# Designing a minibinder against a nucleotidyltransferase domain-containing protein

The target is a nucleotidyltransferase domain-containing protein from Acidobacteriota.

Target sequence: MYNSDMFDLELYKDEIALICKRFGIKKLEFFGSVLSEEFGEHSDIDCLITFDESDGNYFHRYFDLKYALEELLGRDVDIVVDSAIKNPYFRMAVDRSRQLVYAA

Starting binder sequence: QRFTRRERREIMRRFYAQARQVLRRARARGRLSPEEVERQLRGLQRMIEEAEGSARVFEQFLELYLRFLRQYQ

This is the structural model for those sequences.
């Protein structure tokens, strides 16, 4: 019997894609604890994103995306814009554990 | 280089004032509606509030602000 208690990305993939299309997201990946056995009832979901460069209005897209994902997933979502990562140690940590969820 | 909470607040106040002028000019030239200007400023204010308390959000603010300037200057 497979354990169904872990975070189930397949349950949400189609709705995440619709949200990403709506807010002009070129790529969205999960990273951090959501990909590990330590993910729990109170864990945040960490997302790494790239915006589609053809549309501006980045401030409202950032928060509208965040709130739509939080509503869908039932927990806090932290959005990290890939190009904004300046800390090399954080970049290394993200690169060790990331999973593609949506690509345009 | 890290910025203190006070330094982040001062920098973001300057950028908010600049953003208001950039958006006013874009609206006057027919590039944005009043509703779009309001939405942009509301999103910017929200990000500023979070960036004051978080150096990581402040770094993302700086990146997105540069993109904002490229779009509307």
């Amino acid at each position: 019997m497979y354990n169904s208690d872990m975070f189930d990305l397949e349950l949400y993939k189609d709705e995440i894609a619709l949200i990403c299309k709506r807010f002009g997201i070129k790529k969205l990946e999960f990273f951090g604890s959501v990909l590990s056995e330590e993910f729990g009832e109170h864990s945040d979901i960490d997302c790494l994103i790239t915006f589609d460069e053809s549309d501006g209005n980045y401030f409202h897209r950032y928060f509208d995306l965040k709130y739509a994902l939080e509503e869908l997933l039932g927990r806090d979502v932290d959005i990290v814009v890939d190009s904004a990562i300046k800390n090399p140690y954080f970049r290394m940590a993200v690169d060790r554990s990331r999973q593609l969820v949506y690509a345009a | 280089q890290r910025f203190t909470r006070r330094e982040r607040r001062e920098i973001m106040r300057r950028f908010y004032a600049q953003a208001r002028q950039v958006l006013r000019r874009a609206r006057a030239r027919g590039r944005l509606s009043p509703e779009e200007v309001e939405r942009q400023l509301r999103g910017l204010q929200r990000m500023i509030e979070e960036a004051e308390g978080s150096a990581r959000v402040f770094e993302q603010f700086l990146e997105l602000y540069l993109r904002f300037l490229r779009q509307y200057q």

All structures and binding outcomes described here are computed predictions, and none has been checked by experiment.

## Round 1: Glu59Pro + Phe61Leu

Glu59Pro + Phe61Leu, both in binder helix 3, is expected to reduce affinity sharply. In the starting design, Glu59 only grazes the target's Ala84 and Lys86, while Phe61 rests against target Phe59. The variant cannot be placed reliably on the target. Proline may distort the helix and leucine may fit less well than a ring, but the two effects cannot be separated. The starting design remains the current lead.

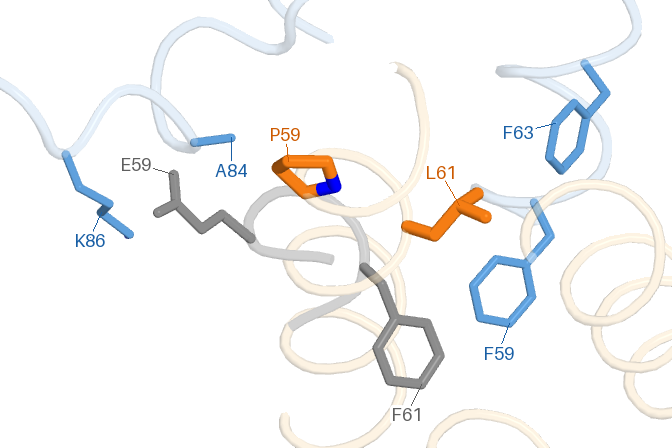
Glu59Pro + Phe61Leu is shown with old side chains in gray, new ones in orange, and target Phe59, Phe63, Ala84 and Lys86 in blue. Only one of the repeated predictions is pictured each time, with dashes for its possible hydrogen bonds; a bond that most other predictions lack is treated as absent in the text.

## Round 2: Arg67Ala

Arg67Ala, in helix 3, is expected to reduce affinity. The arginine forms a salt bridge with target Glu53, lies against target Tyr58 and hydrogen-bonds to target Ser83. A methyl group offers neither the reach nor the polar chemistry for these interactions, which may explain why no dependable binding mode emerges. Arg67 stays.

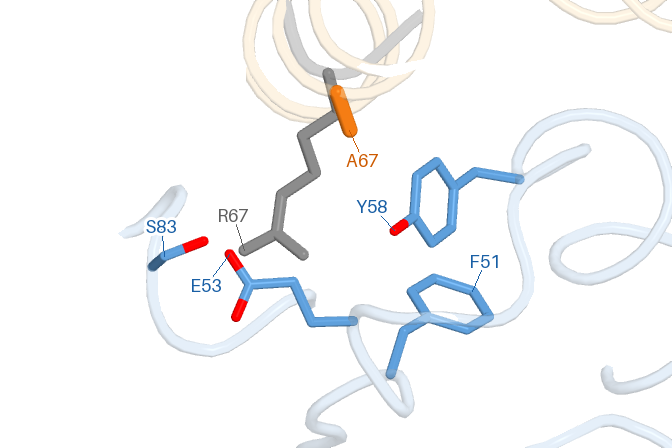
Arg67Ala is shown beside target Phe51, Glu53, Tyr58 and Ser83.

## Round 3: Glu59Gln + Phe68Ile

A large reduction in affinity is expected from Glu59Gln + Phe68Ile. Binder Glu59 is peripheral, whereas Phe68, farther along helix 3, touches the ring of target Phe59. With both changed, the binder's placement becomes uncertain. Trading an aromatic ring for a shorter, branched side chain is a plausible cause, though this pair does not isolate it. Neither change is kept.

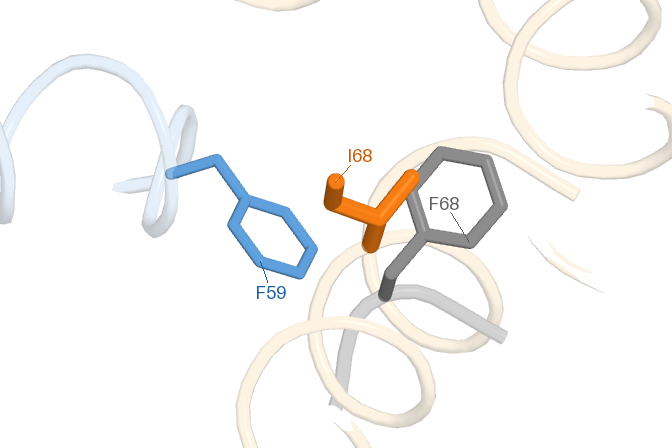
Phe68Ile is shown with target Phe59.

## Round 4: Glu63Gln + Arg67Ala

Together, Glu63Gln + Arg67Ala is expected to reduce affinity. Both original helix 3 residues hydrogen-bond to target Ser83, and Glu63 also lies against target Ala84. The variant has no well-defined position on the target. Since Arg67Ala alone gives a similar outcome, little can be concluded about Glu63Gln, and the pair is dropped.

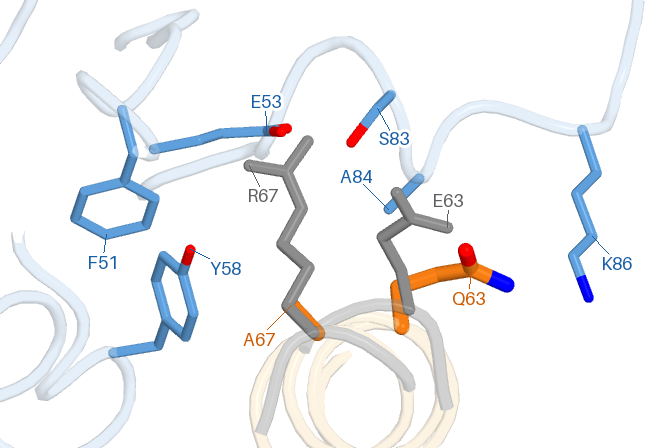
Glu63Gln + Arg67Ala appears among target Glu53, Tyr58, Ser83 and Ala84.

## Round 5: Arg56Lys

Arg56Lys is expected to leave affinity about the same. Near the start of helix 3, arginine leans on target Phe90, whereas lysine merely brushes target Asp78. Binder Gln60 meanwhile gains contact with target Tyr62. Another long, positive side chain seems acceptable here, but the current lead keeps arginine.

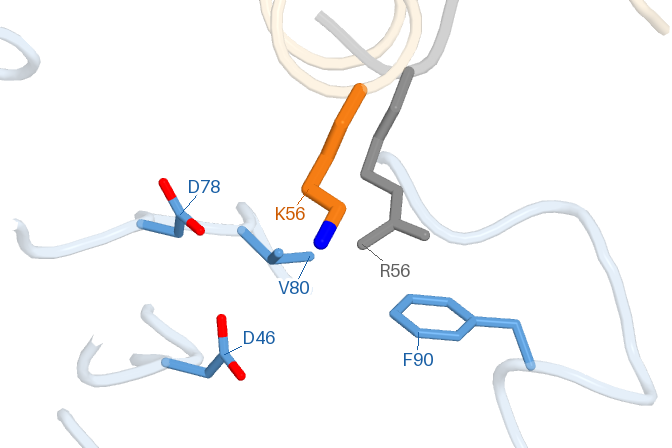
Arg56Lys is drawn with target Asp46, Asp78, Val80 and Phe90.

## Round 6: Tyr72Phe

No appreciable shift in affinity is expected from Tyr72Phe. At the end of helix 3, tyrosine just reaches target Asn57, and phenylalanine makes no lasting contact. Binder Gln60 again picks up target Tyr62. The hydroxyl at position 72 appears to contribute little in this design, and the change is not adopted.

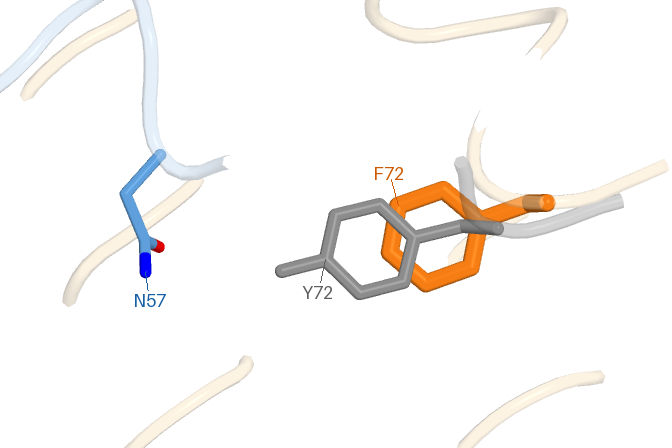
Tyr72Phe is shown near target Asn57.

## Round 7: Phe68Glu

Phe68Glu is expected to reduce affinity greatly. The binder ring that meets target Phe59 gives way to a carboxylate, and the complex can no longer be modelled with confidence. Removing water from a charged group is costly, so glutamate is probably a poor neighbor for this aromatic surface. Phe68 is retained.

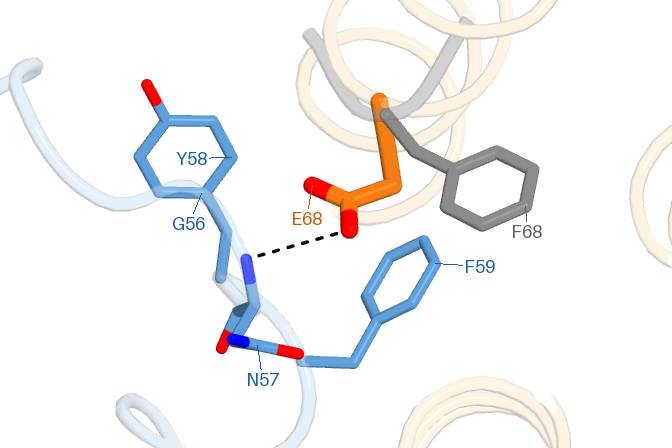
Phe68Glu appears beside target Gly56, Asn57, Tyr58 and Phe59.

## Round 8: Leu64Phe

Reduced affinity is expected for Leu64Phe. From the middle of helix 3, leucine nestles among the target's Phe51, Tyr58, Phe59 and Tyr62. Phenylalanine is also hydrophobic, yet it yields no reliable bound arrangement. Its larger, rigid ring may not fit the space between the target's rings. Leucine stays.

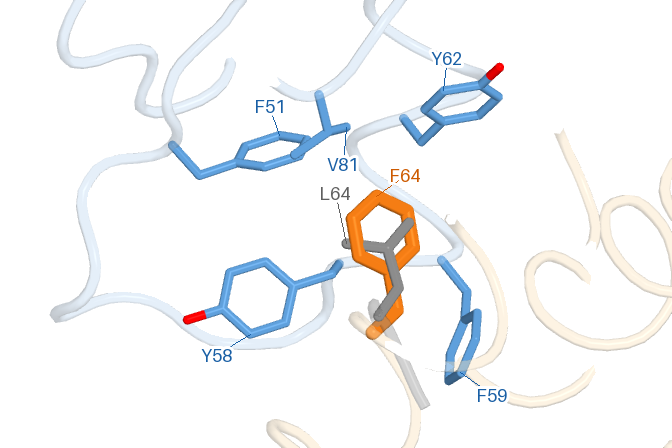
Leu64Phe is shown among target Phe51, Tyr58, Phe59, Tyr62 and Val81.

## Round 9: Leu44Ala

In helix 2, Leu44Ala is expected to reduce affinity. Leucine helps cover target Phe59, and with alanine the binder's position becomes doubtful. The shorter side chain probably leaves a gap beside that ring, so the current lead is unchanged.

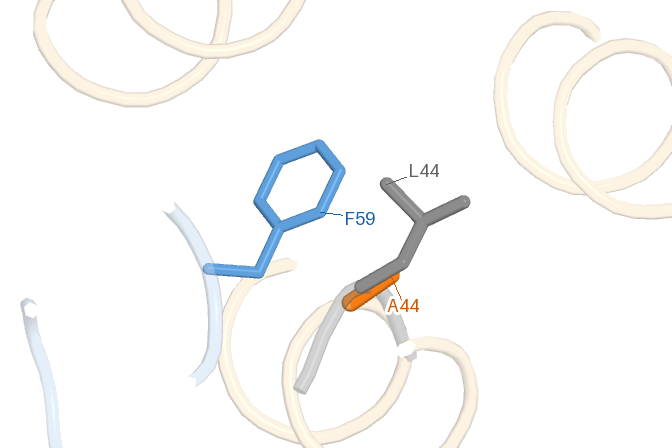
Leu44Ala is drawn next to target Phe59.

## Round 10: Leu44Met

Leu44Met is expected to enhance affinity. Methionine contacts target Phe59 just as leucine does, while binder Phe68 loses its contact with that ring. The contacts alone therefore do not explain the gain, although a flexible, unbranched chain may adapt better to the aromatic surface. The Met44 variant becomes the current lead.

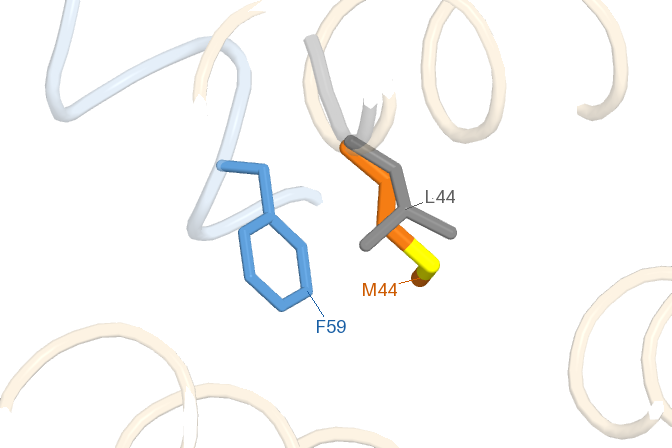
Leu44Met is drawn next to target Phe59.

## Round 11: Gln40Phe + Tyr65Phe

With Gln40Phe + Tyr65Phe, expected affinity is essentially unchanged. In helix 2, Phe40 keeps the glutamine's contact with target Asn57 and adds target Gly56, which binder Tyr72 now also reaches. In helix 3, Phe65 only skims target Phe59, where tyrosine sits firmly, and binder Leu64 loses target Tyr62. Gains and losses may cancel, and neither change is carried forward.

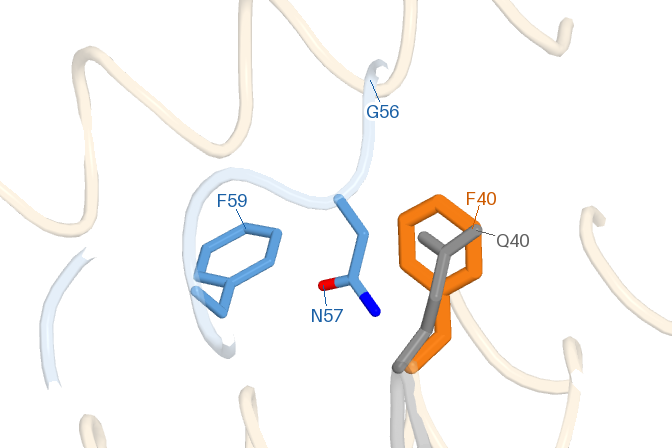
Gln40Phe is shown with target Gly56, Asn57 and Phe59.

## Round 12: Glu50Arg

The charge reversal Glu50Arg, in helix 2, is expected to reduce affinity. Either side chain lies against target Phe63, but arginine brings a positive charge close to target Lys66. That repulsion probably outweighs a new hydrogen bond from binder Gln40 to target Asn57 and a new contact between binder Glu59 and target Lys86. Glu50 stays.

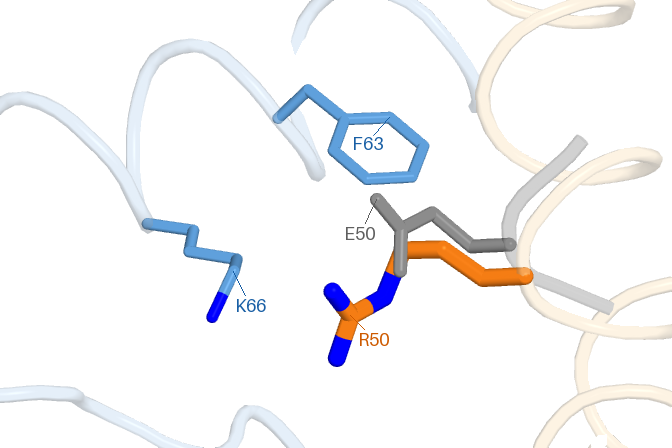
Glu50Arg appears beside target Phe63 and Lys66.

## Round 13: Arg67Glu

Arg67Glu is expected to reduce affinity severely. In the current lead, arginine touches target Tyr58 and hydrogen-bonds to target Ser83, and glutamate keeps only the Tyr58 contact. The starting design's salt bridge to target Glu53 is not seen in this lead, but a negative charge in that neighborhood is still likely to be unfavorable. The change is discarded.

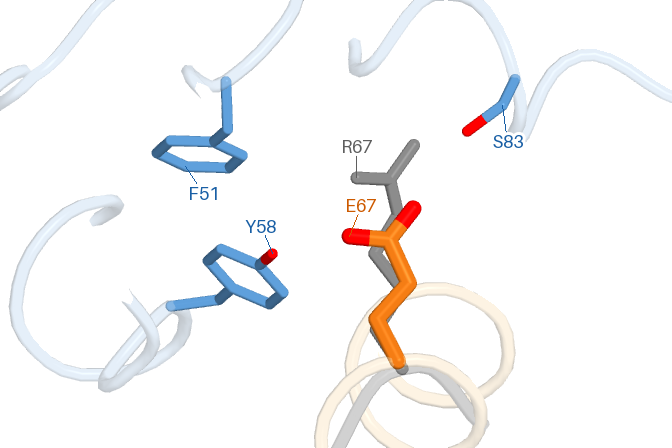
Arg67Glu is shown with target Phe51, Tyr58 and Ser83.

## Round 14: Arg56Gly

A steep reduction in affinity is expected from Arg56Gly. The contact with target Phe90 disappears, and binder Gln60 loses its hydrogen bond to the backbone of target Ile79. Lysine also gives up Phe90 in round 5 without evident cost, so that loss is unlikely to be the whole cause. Glycine may loosen the start of helix 3, and it also removes a positive charge near target Asp78. Arg56 is kept.

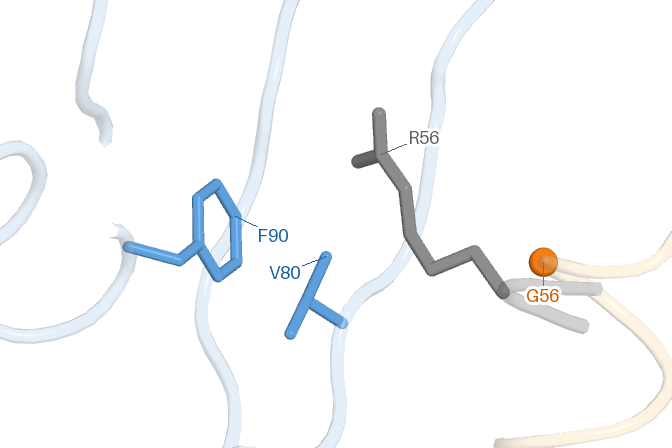
Arg56Gly is drawn with target Val80 and Phe90.

## Round 15: Gln40Glu

Gln40Glu is expected to enhance affinity. Glutamine simply rests against target Asn57. Glutamate keeps that contact, adds one with target Phe59, and hydrogen-bonds to the backbone of target Tyr58, Phe59 and His60 as well as to the His60 side chain. Binder Tyr72 also gains a hydrogen bond to target Asn57.

Target residues 58 to 60 begin a helix, where backbone NH groups lack their usual partners. A carboxylate suits such a site, so Glu40 probably acts as a helix cap supplied by the binder. It joins Met44 in the current lead.

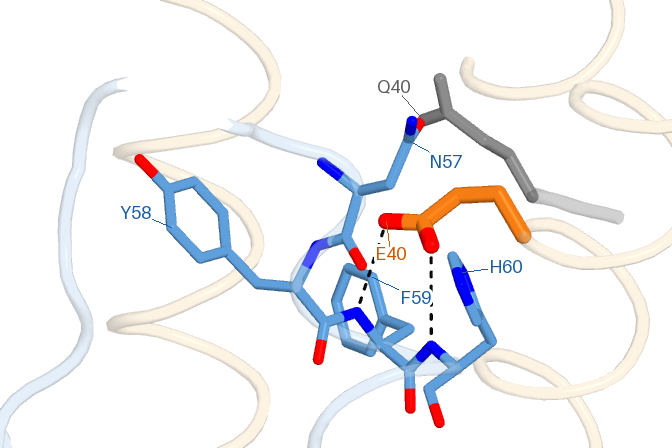
Gln40Glu is shown beside target Asn57, Tyr58, Phe59 and His60.

## Round 16: Arg46Lys + Arg67Lys

Enhanced affinity is expected from Arg46Lys + Arg67Lys. In helix 2, Lys46 touches target Phe63 as the arginine does. Lys67 stays against target Tyr58 but exchanges the hydrogen bond to target Ser83 for close contact and a salt bridge with target Glu53. Binder Leu64 also reaches target Val81. The salt bridge is an attractive explanation, but neither change is tested alone. Both enter the current lead.

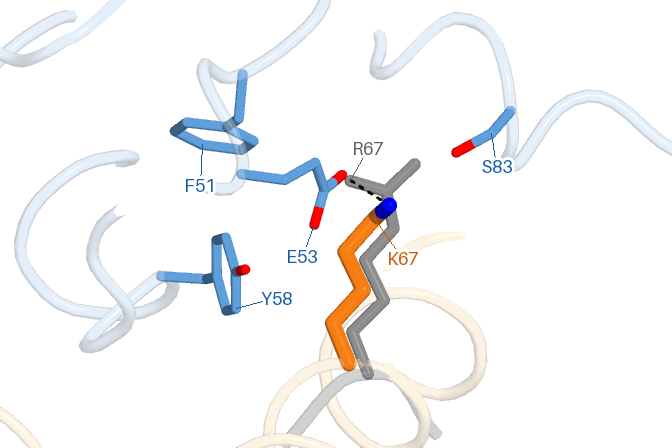
Arg67Lys appears among target Phe51, Glu53, Tyr58 and Ser83.

## Round 17: Leu64Gly

Leu64Gly is expected to reduce affinity drastically. Leucine fills the space bounded by the target's Phe51, Tyr58, Phe59, Tyr62 and Val81, and without it no trustworthy complex is predicted. Glycine presumably empties this pocket and weakens helix 3. Taken with round 8, the result suggests a need for a hydrophobic side chain of about leucine's size. Leu64 remains.

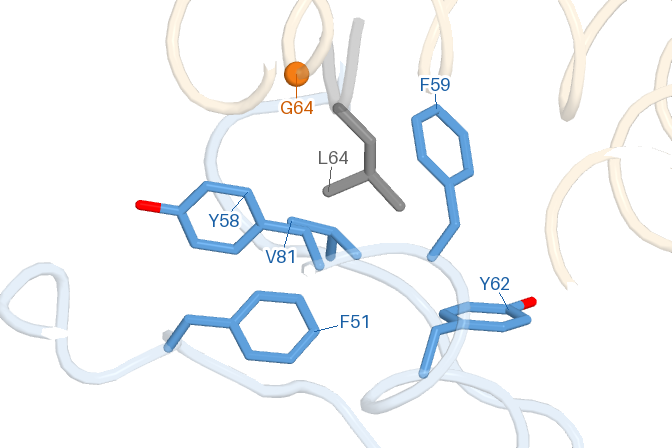
Leu64Gly, with the variant laid onto the earlier design's pose, is shown among target Phe51, Tyr58, Phe59, Tyr62 and Val81.

## Round 18: Lys67Gln

For Lys67Gln, the expectation is much reduced affinity. Glutamine retains contact with target Tyr58 and hydrogen-bonds to target Ser83, but the salt bridge to target Glu53 is gone. Binder Gln71 also loses its hydrogen bond to the backbone of target Asn57, while binder Arg39 gains one to target His60. Alanine, glutamate and glutamine all fare poorly at position 67, which points to positive charge as the useful property. Lys67 stays.

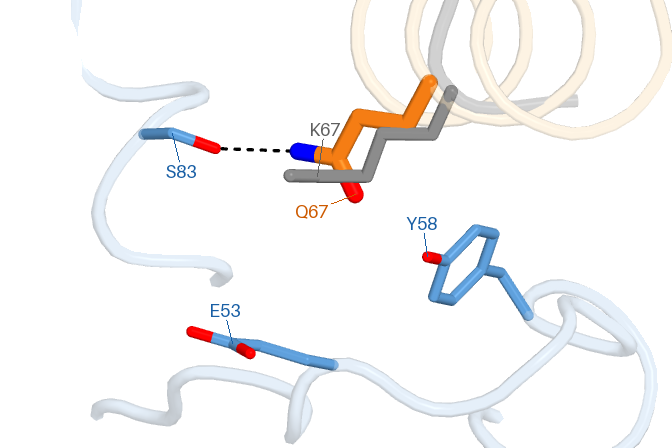
Lys67Gln is drawn with target Glu53, Tyr58 and Ser83.

## Round 19: Gly43Met + Glu63Val

Gly43Met + Glu63Val is expected to reduce affinity. In helix 2, methionine presses against the target's Phe59, His60 and Phe63, which glycine hardly reaches. In helix 3, valine keeps target Ala84 but gives up the glutamate's contact and hydrogen bond with target Ser83. Binder Glu40 also loses its bond to the side chain of target His60, and binder Leu64 parts from target Val81. Either the lost polar contact or crowding by methionine could be responsible, and neither change is kept.

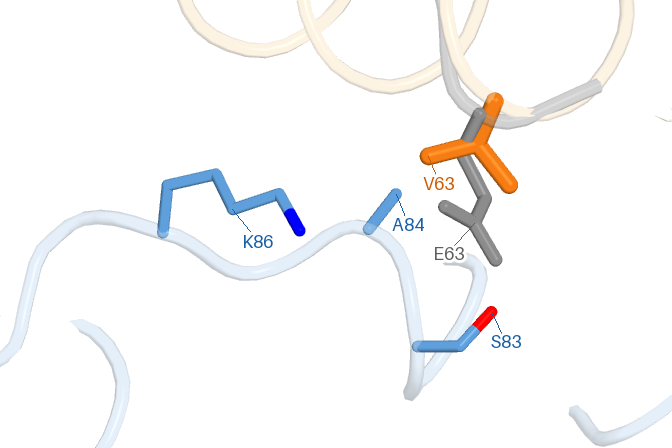
Glu63Val is shown beside target Ser83, Ala84 and Lys86.

## The final design: Gln40Glu + Leu44Met + Arg46Lys + Arg67Lys

The best design overall is the lead established in round 16. Together, its changes are expected to enhance affinity greatly over the starting design, and its interface is predicted with confidence.

Final binder sequence: QRFTRRERREIMRRFYAQARQVLRRARARGRLSPEEVERELRGMQKMIEEAEGSARVFEQFLELYLKFLRQYQ

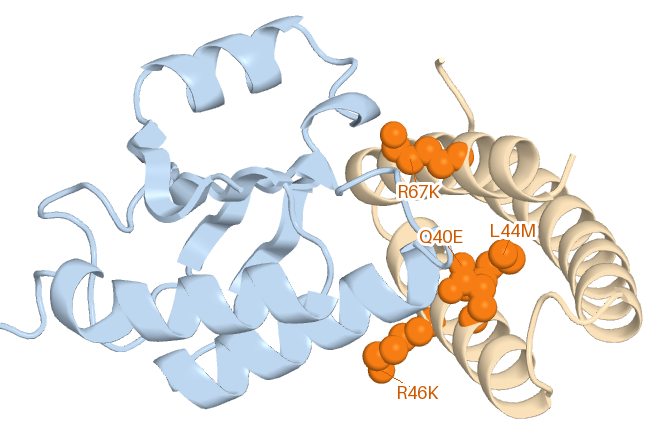
The whole final complex is shown with the target in pale blue, the binder in pale orange, and the side chains from Gln40Glu + Leu44Met + Arg46Lys + Arg67Lys as orange spheres.

## What this target wants from a binder

The predictions favor a hydrophobic face, built from helices 2 and 3, around target Phe59. Binder Met44, Met47, Phe61, Leu64 and Tyr65 all meet this ring, while binder Lys46, Met47 and Glu50 cover target Phe63. Fit appears to matter as much as hydrophobicity: position 64 prefers leucine to phenylalanine or glycine, and position 44 prefers methionine to leucine, and leucine to alanine.

Around this core, the predictions favor polar groups matched to their surroundings. Binder position 40 benefits from a glutamate at the start of the target helix bearing Tyr58 to His60. Position 67 calls for a positive side chain near target Glu53, and position 56 accepts arginine or lysine, with the final arginine forming a salt bridge to target Asp78. Binder Gln60 hydrogen-bonds to target Tyr62 and the backbone of target Ile79 and Val81, and binder Glu63 to target Ser83, although neither position is tested alone.

The predictions disfavor a neutral or negative residue at binder position 67, arginine at 50 beside target Lys66, glutamate at 68, and glycine at 56 or 64. Pro59, Leu61, Ile68, Met43 and Val63 in the binder also merit caution, though each appears only within an unfavorable pair of changes.